# Mutating a minibinder against a DUF1330 protein

The target is a DUF1330 domain-containing protein from Alphaproteobacteria.

Target sequence: MAAYVIFDAPPGGDLEAMKPYREKAWDTLVPYGGRPIVRTGDIEVREVRRDKSWTPTRLLIIEFPTLAAARAWHESPEYQALLPLRLNARGPDNMLIVGGVAD

Starting binder: EALPPKVQPWVAELTDDQFRVFVQIQADDFAEMIEEARQAGRSGRLSPAEARRRMRELRRDARATARALRRVDRERRRRARRGGGQ

The predicted pose of the binder on its target:
């Protein structure tokens, strides 16, 4: 079953420092079959649980063929080599790996 | 710079909807970089001349990327017709 990587990734940060990540991150998805399916800032928060807050500004959703593929991509040496560039340029995004219906 | 050679065949395999999302991601990236360069010129982090030069370079790169995406889109549509894109 498909799995989804969801980034709540606002614009900003040190965009020059971010450049090598932007240039190379898509290469890292190729062997794992990741495909972008949503990129939007058109987000309407209709309800928030009283004991939590969530203020997403821009979402990117990448579909993978399986949960194992999404995990393998995130753990891959190629992606992990790029991740510090993003973290140093703007800090962590909120990022989730979400499984679909199992079987 | 334009699309890396190893990304081009992957882009060619995207569906219409996925391709539109990828195009939007590229457009957003360039727009953000151009805006940052403009703000750097206004704030004094860059001289006005350097800010203008950086913005010109980014606009040129955006156009080159758009041309590369149009070429790959032609190949993408061709593969969908030939490969029985079920």
């Amino acid at each position: 079953m498909a799995a989804y990587v969801i980034f709540d990734a606002p614009p900003g940060g040190d965009l020059e420092a971010m450049k090598p990540y932007r240039e190379k991150a898509w290469d890292t998805l190729v062997p794992y079959g990741g495909r972008p399916i949503v990129r939007t800032g058109d987000i309407e928060v209709r309800e928030v649980r009283r004991d939590k807050s969530w203020t997403p500004t821009r979402l990117l959703i990448i579909e993978f063929p399986t949960l194992a593929a999404a995990r393998a991509w995130h753990e891959s040496p190629e992606y992990q080599a790029l991740l510090p560039l993003r973290l140093n340029a703007r800090g962590p995004d909120n990022m989730l790996i979400v499984g679909g219906v199992a079987d | 710079e334009a699309l890396p050679p190893k990304v081009q065949p992957w882009v060619a395999e995207l569906t219409d909807d996925q391709f539109r999302v990828f195009v939007q991601i590229q457009a957003d990236d360039f727009a953000e970089m151009i805006e940052e360069a403009r703000q750097a010129g206004r704030s004094g982090r860059l001289s006005p001349a350097e800010a203008r030069r950086r913005m010109r370079e980014l606009r040129r790169d955006a156009r080159a990327t758009a041309r590369a995406l149009r070429r790959v889109d032609r190949e993408r549509r061709r593969r969908a017709r030939r490969g029985g894109g079920q």

All structures and binding effects described here are computed, and none has been measured.

## W10I

Q: In the binder's first helix, W10 lies against target W26, V30, R35 and P36 and hydrogen-bonds to the target's G34 backbone. What's the predicted outcome of W10I?

A: A large reduction in binding, with no reliable placement for the binder. Isoleucine is still hydrophobic, but it probably cannot replace the indole ring's broad surface, and its side chain cannot donate a hydrogen bond.

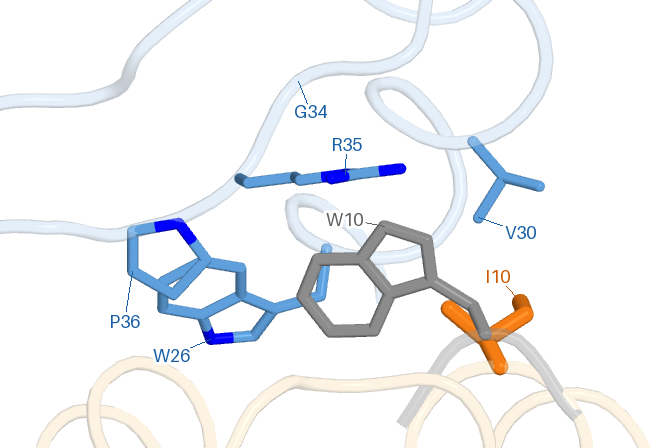
W10I near target W26, V30, G34, R35 and P36, with the old side chain gray, the new one orange and target residues blue. Only one of the repeated predictions is pictured each time, with dashes for its possible hydrogen bonds; the discussion ignores those that don't recur across predictions.

## P4S

Q: P4, in the binder's opening loop, only grazes target E23 and D27. How would you rate P4S?

A: Beneficial, the prediction says, and this variant becomes the incumbent. S4 hydrogen-bonds to target D27, and binder D29 gains a salt bridge with target R22. Unlike proline, serine can donate hydrogen bonds, which likely suits this acidic spot.

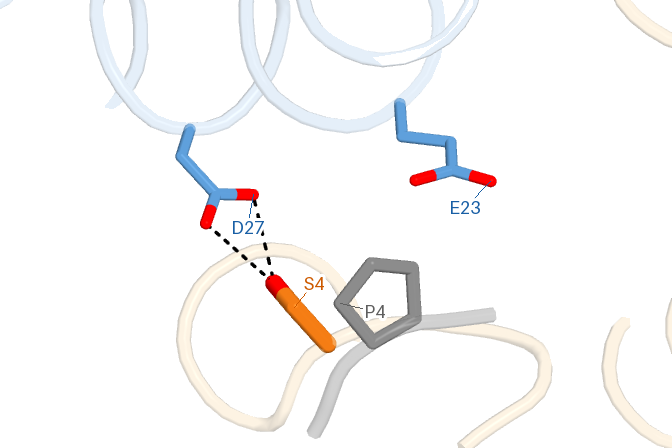
P4S beside target E23 and D27.

## I25L + Q26R + E32K

Q: In the binder's second helix, I25 contacts target W26, R39 and L60, Q26 brushes target W26, and E32 touches target P11 and pairs with target R58. Does I25L + Q26R + E32K retain, exceed or fall short of the incumbent's binding?

A: It is predicted to fall far short, with no dependable binding mode. Adding positive charge near the target's arginines is a plausible cause, though the reshaped side chain at 25 could also contribute.

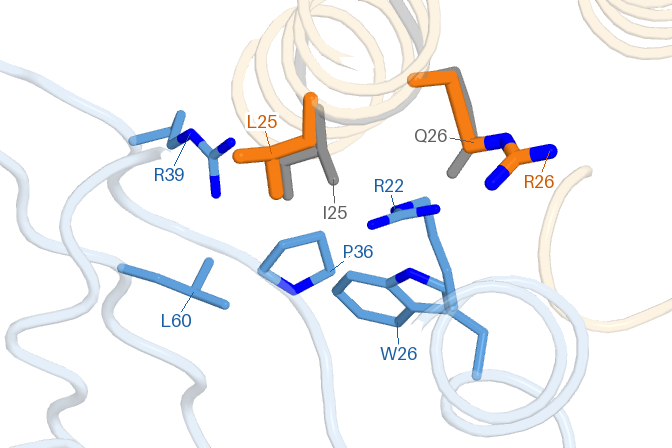
I25L and Q26R laid onto the earlier pose, with target R22, W26, P36, R39 and L60.

## S4K + W10L + E32N

Q: Binder S4 bonds to target D27, W10 covers the patch around target W26 and P36, and E32 meets target P11 and R58. What does S4K + W10L + E32N do to binding?

A: A large computed reduction, and the binder docks differently. L10 now sits against target P84, L87 and N88, K4 skims target D14 and A17, and N32 has no lasting partner. Losing several anchors together probably undoes the original arrangement.

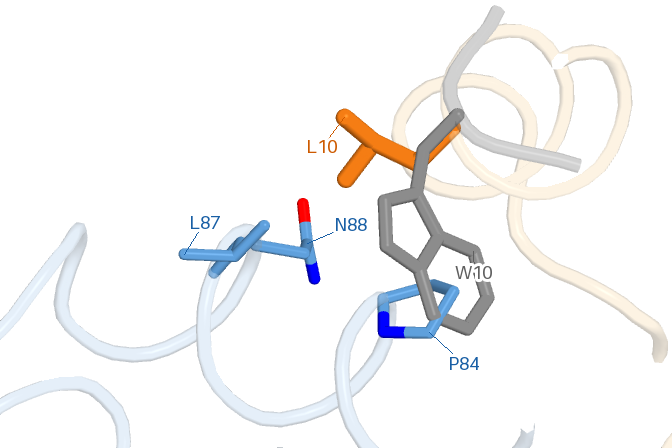
W10L with the old binder laid onto the variant's pose, near target P84, L87 and N88.

## E13P + I25A

Q: Binder E13 forms a salt bridge with target R35, while I25 rests against target W26, R39 and L60. How does E13P + I25A rate?

A: Very harmful, most likely: the model finds no convincing complex. Proline removes a charge and may distort the end of the first helix, while alanine gives up hydrophobic bulk. Either could be responsible.

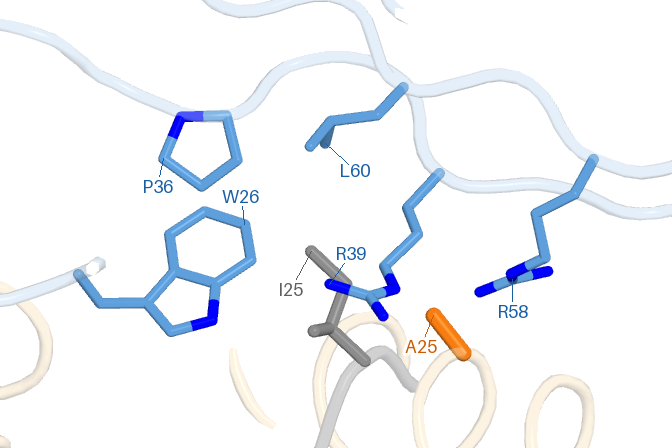
I25A among target W26, P36, R39, R58 and L60.

## E36Q + D61E

Q: E36, in the binder's second helix, touches target L15, and D61, in the third, makes no consistent contact. Does E36Q + D61E match, exceed or fall short of the incumbent?

A: It exceeds it in predicted binding and takes over. Q36 keeps the L15 contact and hydrogen-bonds to the backbone of target G13 and L15. E61 reaches target K19 for a salt bridge, despite approaching the like-charged target E23. Glutamine's amide donor and glutamate's extra length may both help.

Nearby contacts shift too. Binder M33 picks up target E16 and K19, and binder E32 trades target P11 for a salt bridge with R39, while binder V21 and I25 lose target R39 and L60, respectively.

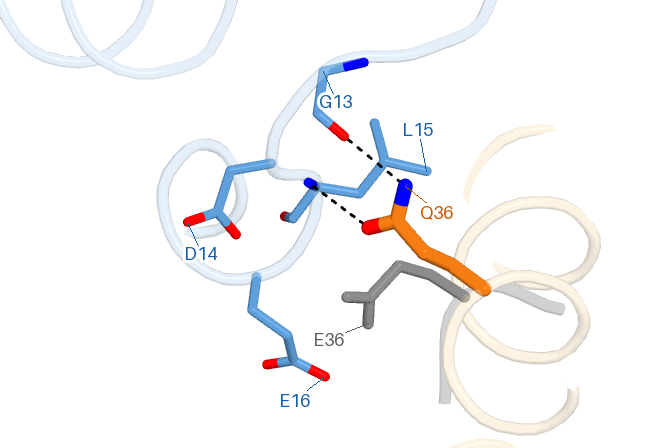
E36Q beside target G13, D14, L15 and E16.

## E1S + P9A + E32D

Q: Binder E1 and P9 have no regular partners on the target, while E32 pairs with target R39 and R58. What's the outcome of E1S + P9A + E32D?

A: A predicted improvement, making this the incumbent. D32 keeps the bridge to target R58 and touches P11 instead of R39, while S1 and A9 stay off the target. Binder K6 moves from target D27 to V30, W10 adds target L29, and V21 regains target R39. The shorter acid may fit better, or alanine may steady the first helix, but the effects cannot be separated.

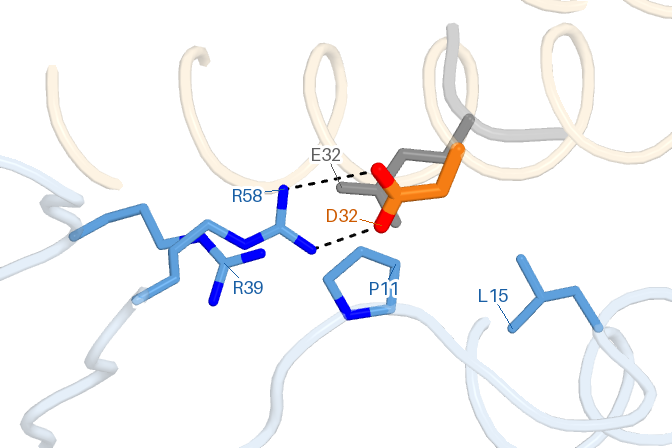
E32D with target P11, L15, R39 and R58.

## K6A + V7A + W10A

Q: Along the binder's first helix, K6 touches target V30, V7 meets target W26 and D27, and W10 spans target W26, L29, V30, G34, R35 and P36. How would you rate K6A + V7A + W10A?

A: Strongly harmful in the model. A6 loses contact, A7 only grazes its old partners, and A10 holds just target V30. Binder F22 also loses target P36. Methyl groups seem too small to cover this largely hydrophobic surface.

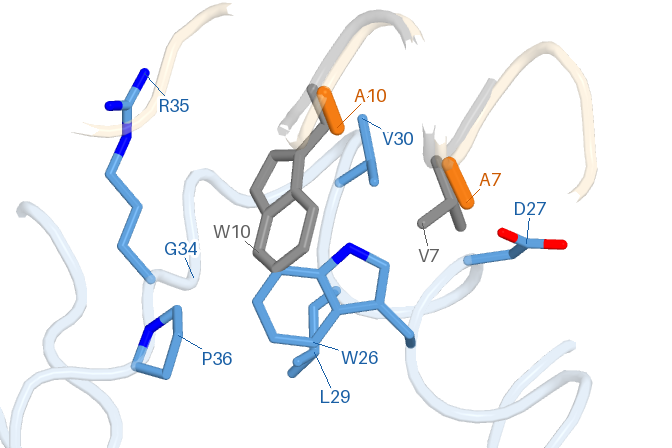
W10A and V7A facing target W26, D27, L29, V30, G34, R35 and P36.

## K6Q + V21H + F30H

Q: Binder K6 touches target V30, V21 lies along target P36, I37, V38 and R39, and F30 brushes target R22. Does K6Q + V21H + F30H retain, exceed or fall short of the incumbent's binding?

A: It is expected to fall far short, and no pose is trustworthy. V21H is a natural suspect, since it puts a larger, polar ring against the target's strand, but it is not tested alone.

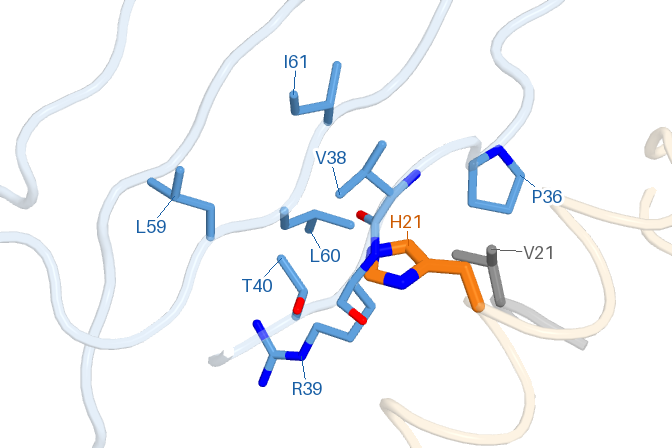
V21H laid onto the earlier pose, with target residues including P36, V38, R39 and L60.

## V21F + F22W

Q: Binder V21 follows the target strand from P36 to R39, and its neighbor F22 contacts target W26 and P36. What happens to binding with V21F + F22W?

A: A large predicted reduction, without a credible docked structure. Both side chains stay hydrophobic but grow, so crowding is a reasonable explanation.

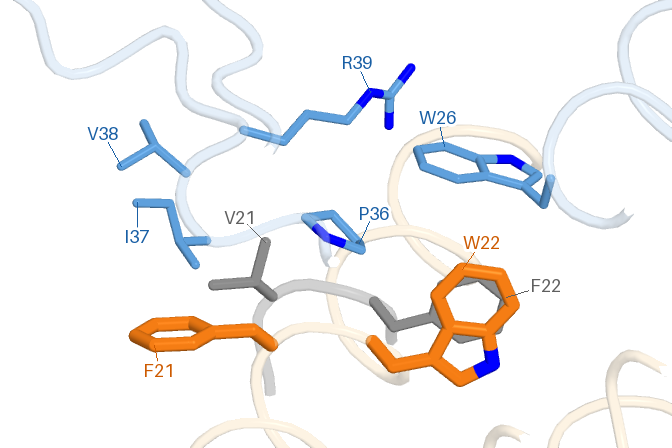
V21F and F22W near target W26, P36, I37, V38 and R39.

## D29S

Q: D29, in the binder's second helix, rests against target R22 and forms a salt bridge with it. How does D29S rate?

A: Very harmful, by prediction. S29 keeps no stable contact with the target. Because this mutation comes alone, it suggests that the charge pair matters greatly and a small neutral hydroxyl cannot stand in.

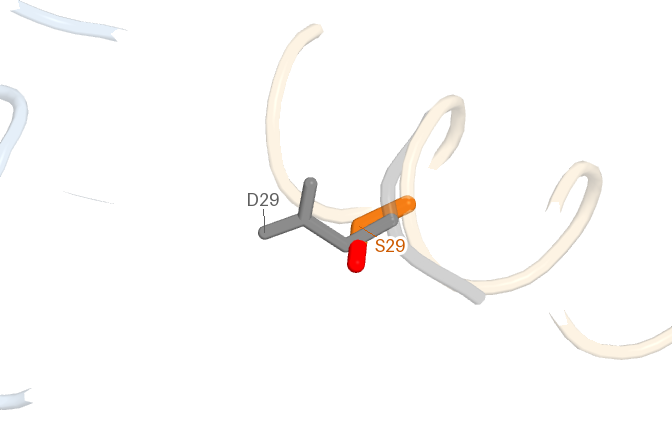
D29S, with the old binder laid onto the variant's pose.

## L14D

Q: L14, in the loop between the binder's first two helices, leans on target R35. Does L14D retain, exceed or fall short of the incumbent's binding?

A: It falls short in the calculation, even though binder D14 forms a salt bridge with target R35. Binder W10 gains target G33 but loses W26, L29 and P36. New contacts from binder I25 to target P36 and binder D29 to target R39 do not make up the difference. Leucine may help hold the tryptophan in its seat.

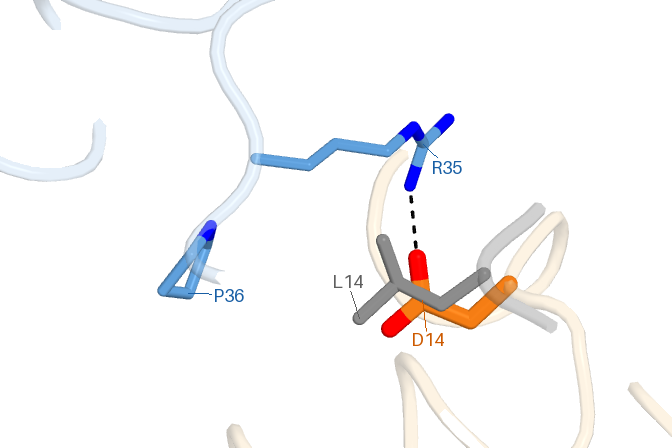
L14D beside target R35 and P36.

## S4T + F22S

Q: Binder S4 hydrogen-bonds to target D27, and F22 sits against target W26 and P36. What's the outcome of S4T + F22S?

A: A large reduction in modelled binding. T4 preserves the hydrogen bond, but S22 scarcely reaches either partner, and binder M33 loses target K19. The missing aromatic ring looks the likelier cause.

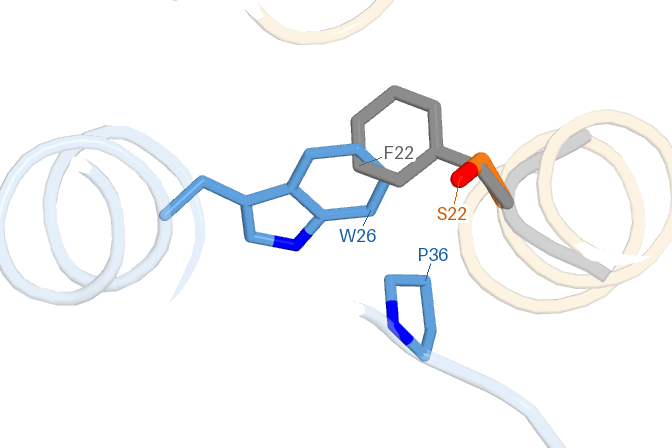
F22S facing target W26 and P36.

## E13Q + F22L

Q: Binder E13 now makes a backbone hydrogen bond with target R35, and F22 contacts target W26 and P36. How would you rate E13Q + F22L?

A: Strongly harmful, the model suggests. Q13 keeps the backbone bond, while L22 holds target W26 but not P36. Binder W10 and M33 lose target L29 and K19, respectively. Leucine may lack phenylalanine's reach and flat shape, though the lost charge at 13 could also count.

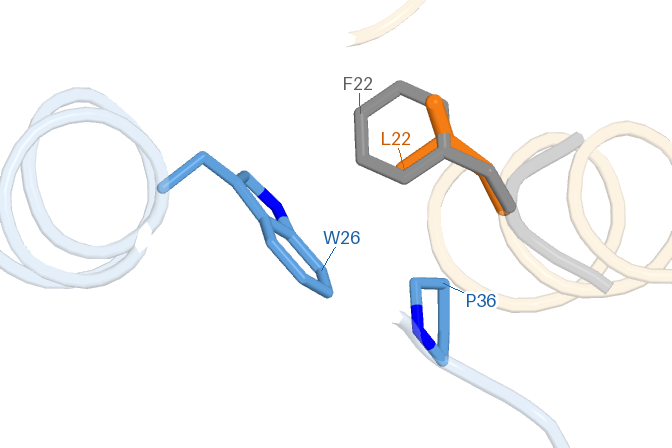
F22L facing target W26 and P36.

## I25Q + F30D + L58E

Q: Binder I25 contacts target W26, R39 and L60, F30 grazes target R22, and L58, in the third helix, skims target E16 and K19. Does I25Q + F30D + L58E match, exceed or fall short of the incumbent?

A: It falls short in predicted binding. Q25 hydrogen-bonds to target R39 but gives up W26 and L60, and D30 finds no firm partner. E58 pairs with target K19 yet sits near the negative target E16, which loses its bridge to binder R54. Target P36 touches binder L14 instead of F22. The new polar bonds probably fail to repay the lost packing and added repulsion.

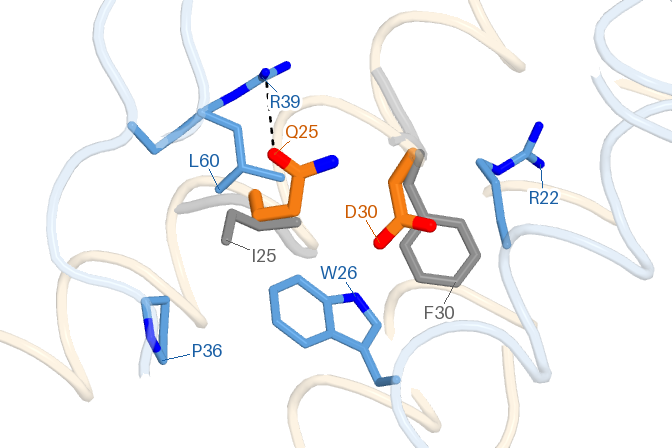
I25Q and F30D with target R22, W26, P36, R39 and L60.

## F22P + Q24N + D32K

Q: Binder F22 meets target W26 and P36, Q24 lies against target R39, and D32 touches target P11 and pairs with R58. What's the outcome of F22P + Q24N + D32K?

A: A large computed reduction, with no reliable complex. Proline removes the aromatic ring and may kink the second helix, lysine would face a like charge, and asparagine shortens the reach at 24. Their shares of the loss are unknown.

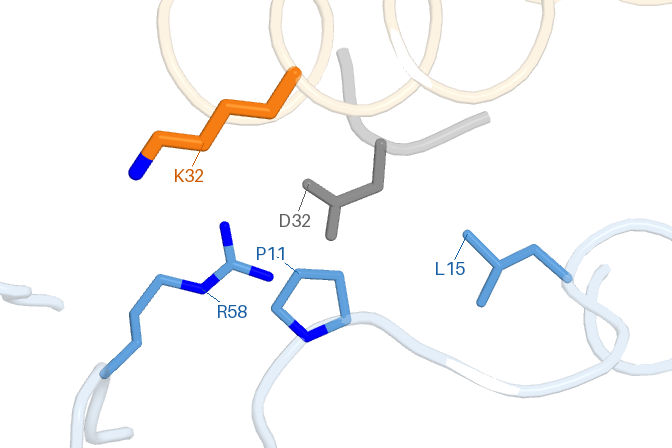
D32K laid onto the earlier pose, near target P11, L15 and R58.

## What this target wants

The best design carries E1S + P4S + P9A + E32D + E36Q + D61E. It is predicted to bind far better than the starting binder, and its interface is modelled with confidence.

Final binder: SALSPKVQAWVAELTDDQFRVFVQIQADDFADMIEQARQAGRSGRLSPAEARRRMRELRREARATARALRRVDRERRRRARRGGGQ

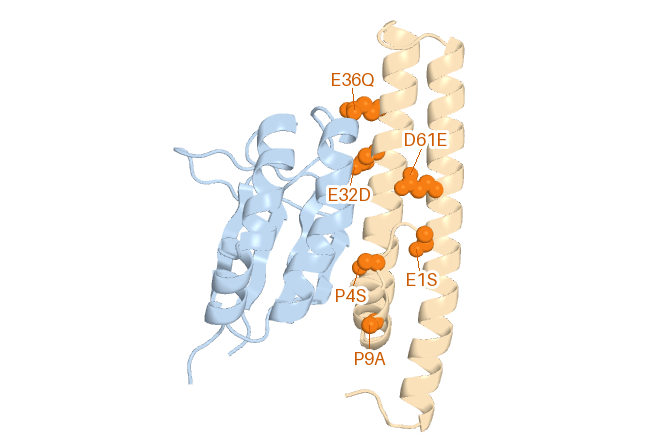
The final complex, with the target pale blue, the binder pale orange and side chains that differ from the start as orange spheres.

The predictions favor a closely fitted hydrophobic center over target W26, V30 and the P36 to R39 strand. On the binder, that means tryptophan at 10, supported by V7 and L14, with compact valine at 21, phenylalanine at 22 and isoleucine at 25. Only W10 and L14 among these are tested singly, so the rest are less certain.

Around that center, they favor binder acids facing target arginines: D29 for R22, D32 for R58, and the untested D28 for R39 and R58. At the edges, the preferred design uses a small hydrogen-bond donor at 4 for target D27, glutamine at 36 for the target backbone at G13 and L15, and glutamate at 61 for target K19.

The predictions argue against shrinking W10 or F22, enlarging the pair at 21 and 22, removing the negative charge at 29 or 32, and placing proline at 13 or 22. They also discourage trading hydrophobic contact at 14 or 25 for a polar bond.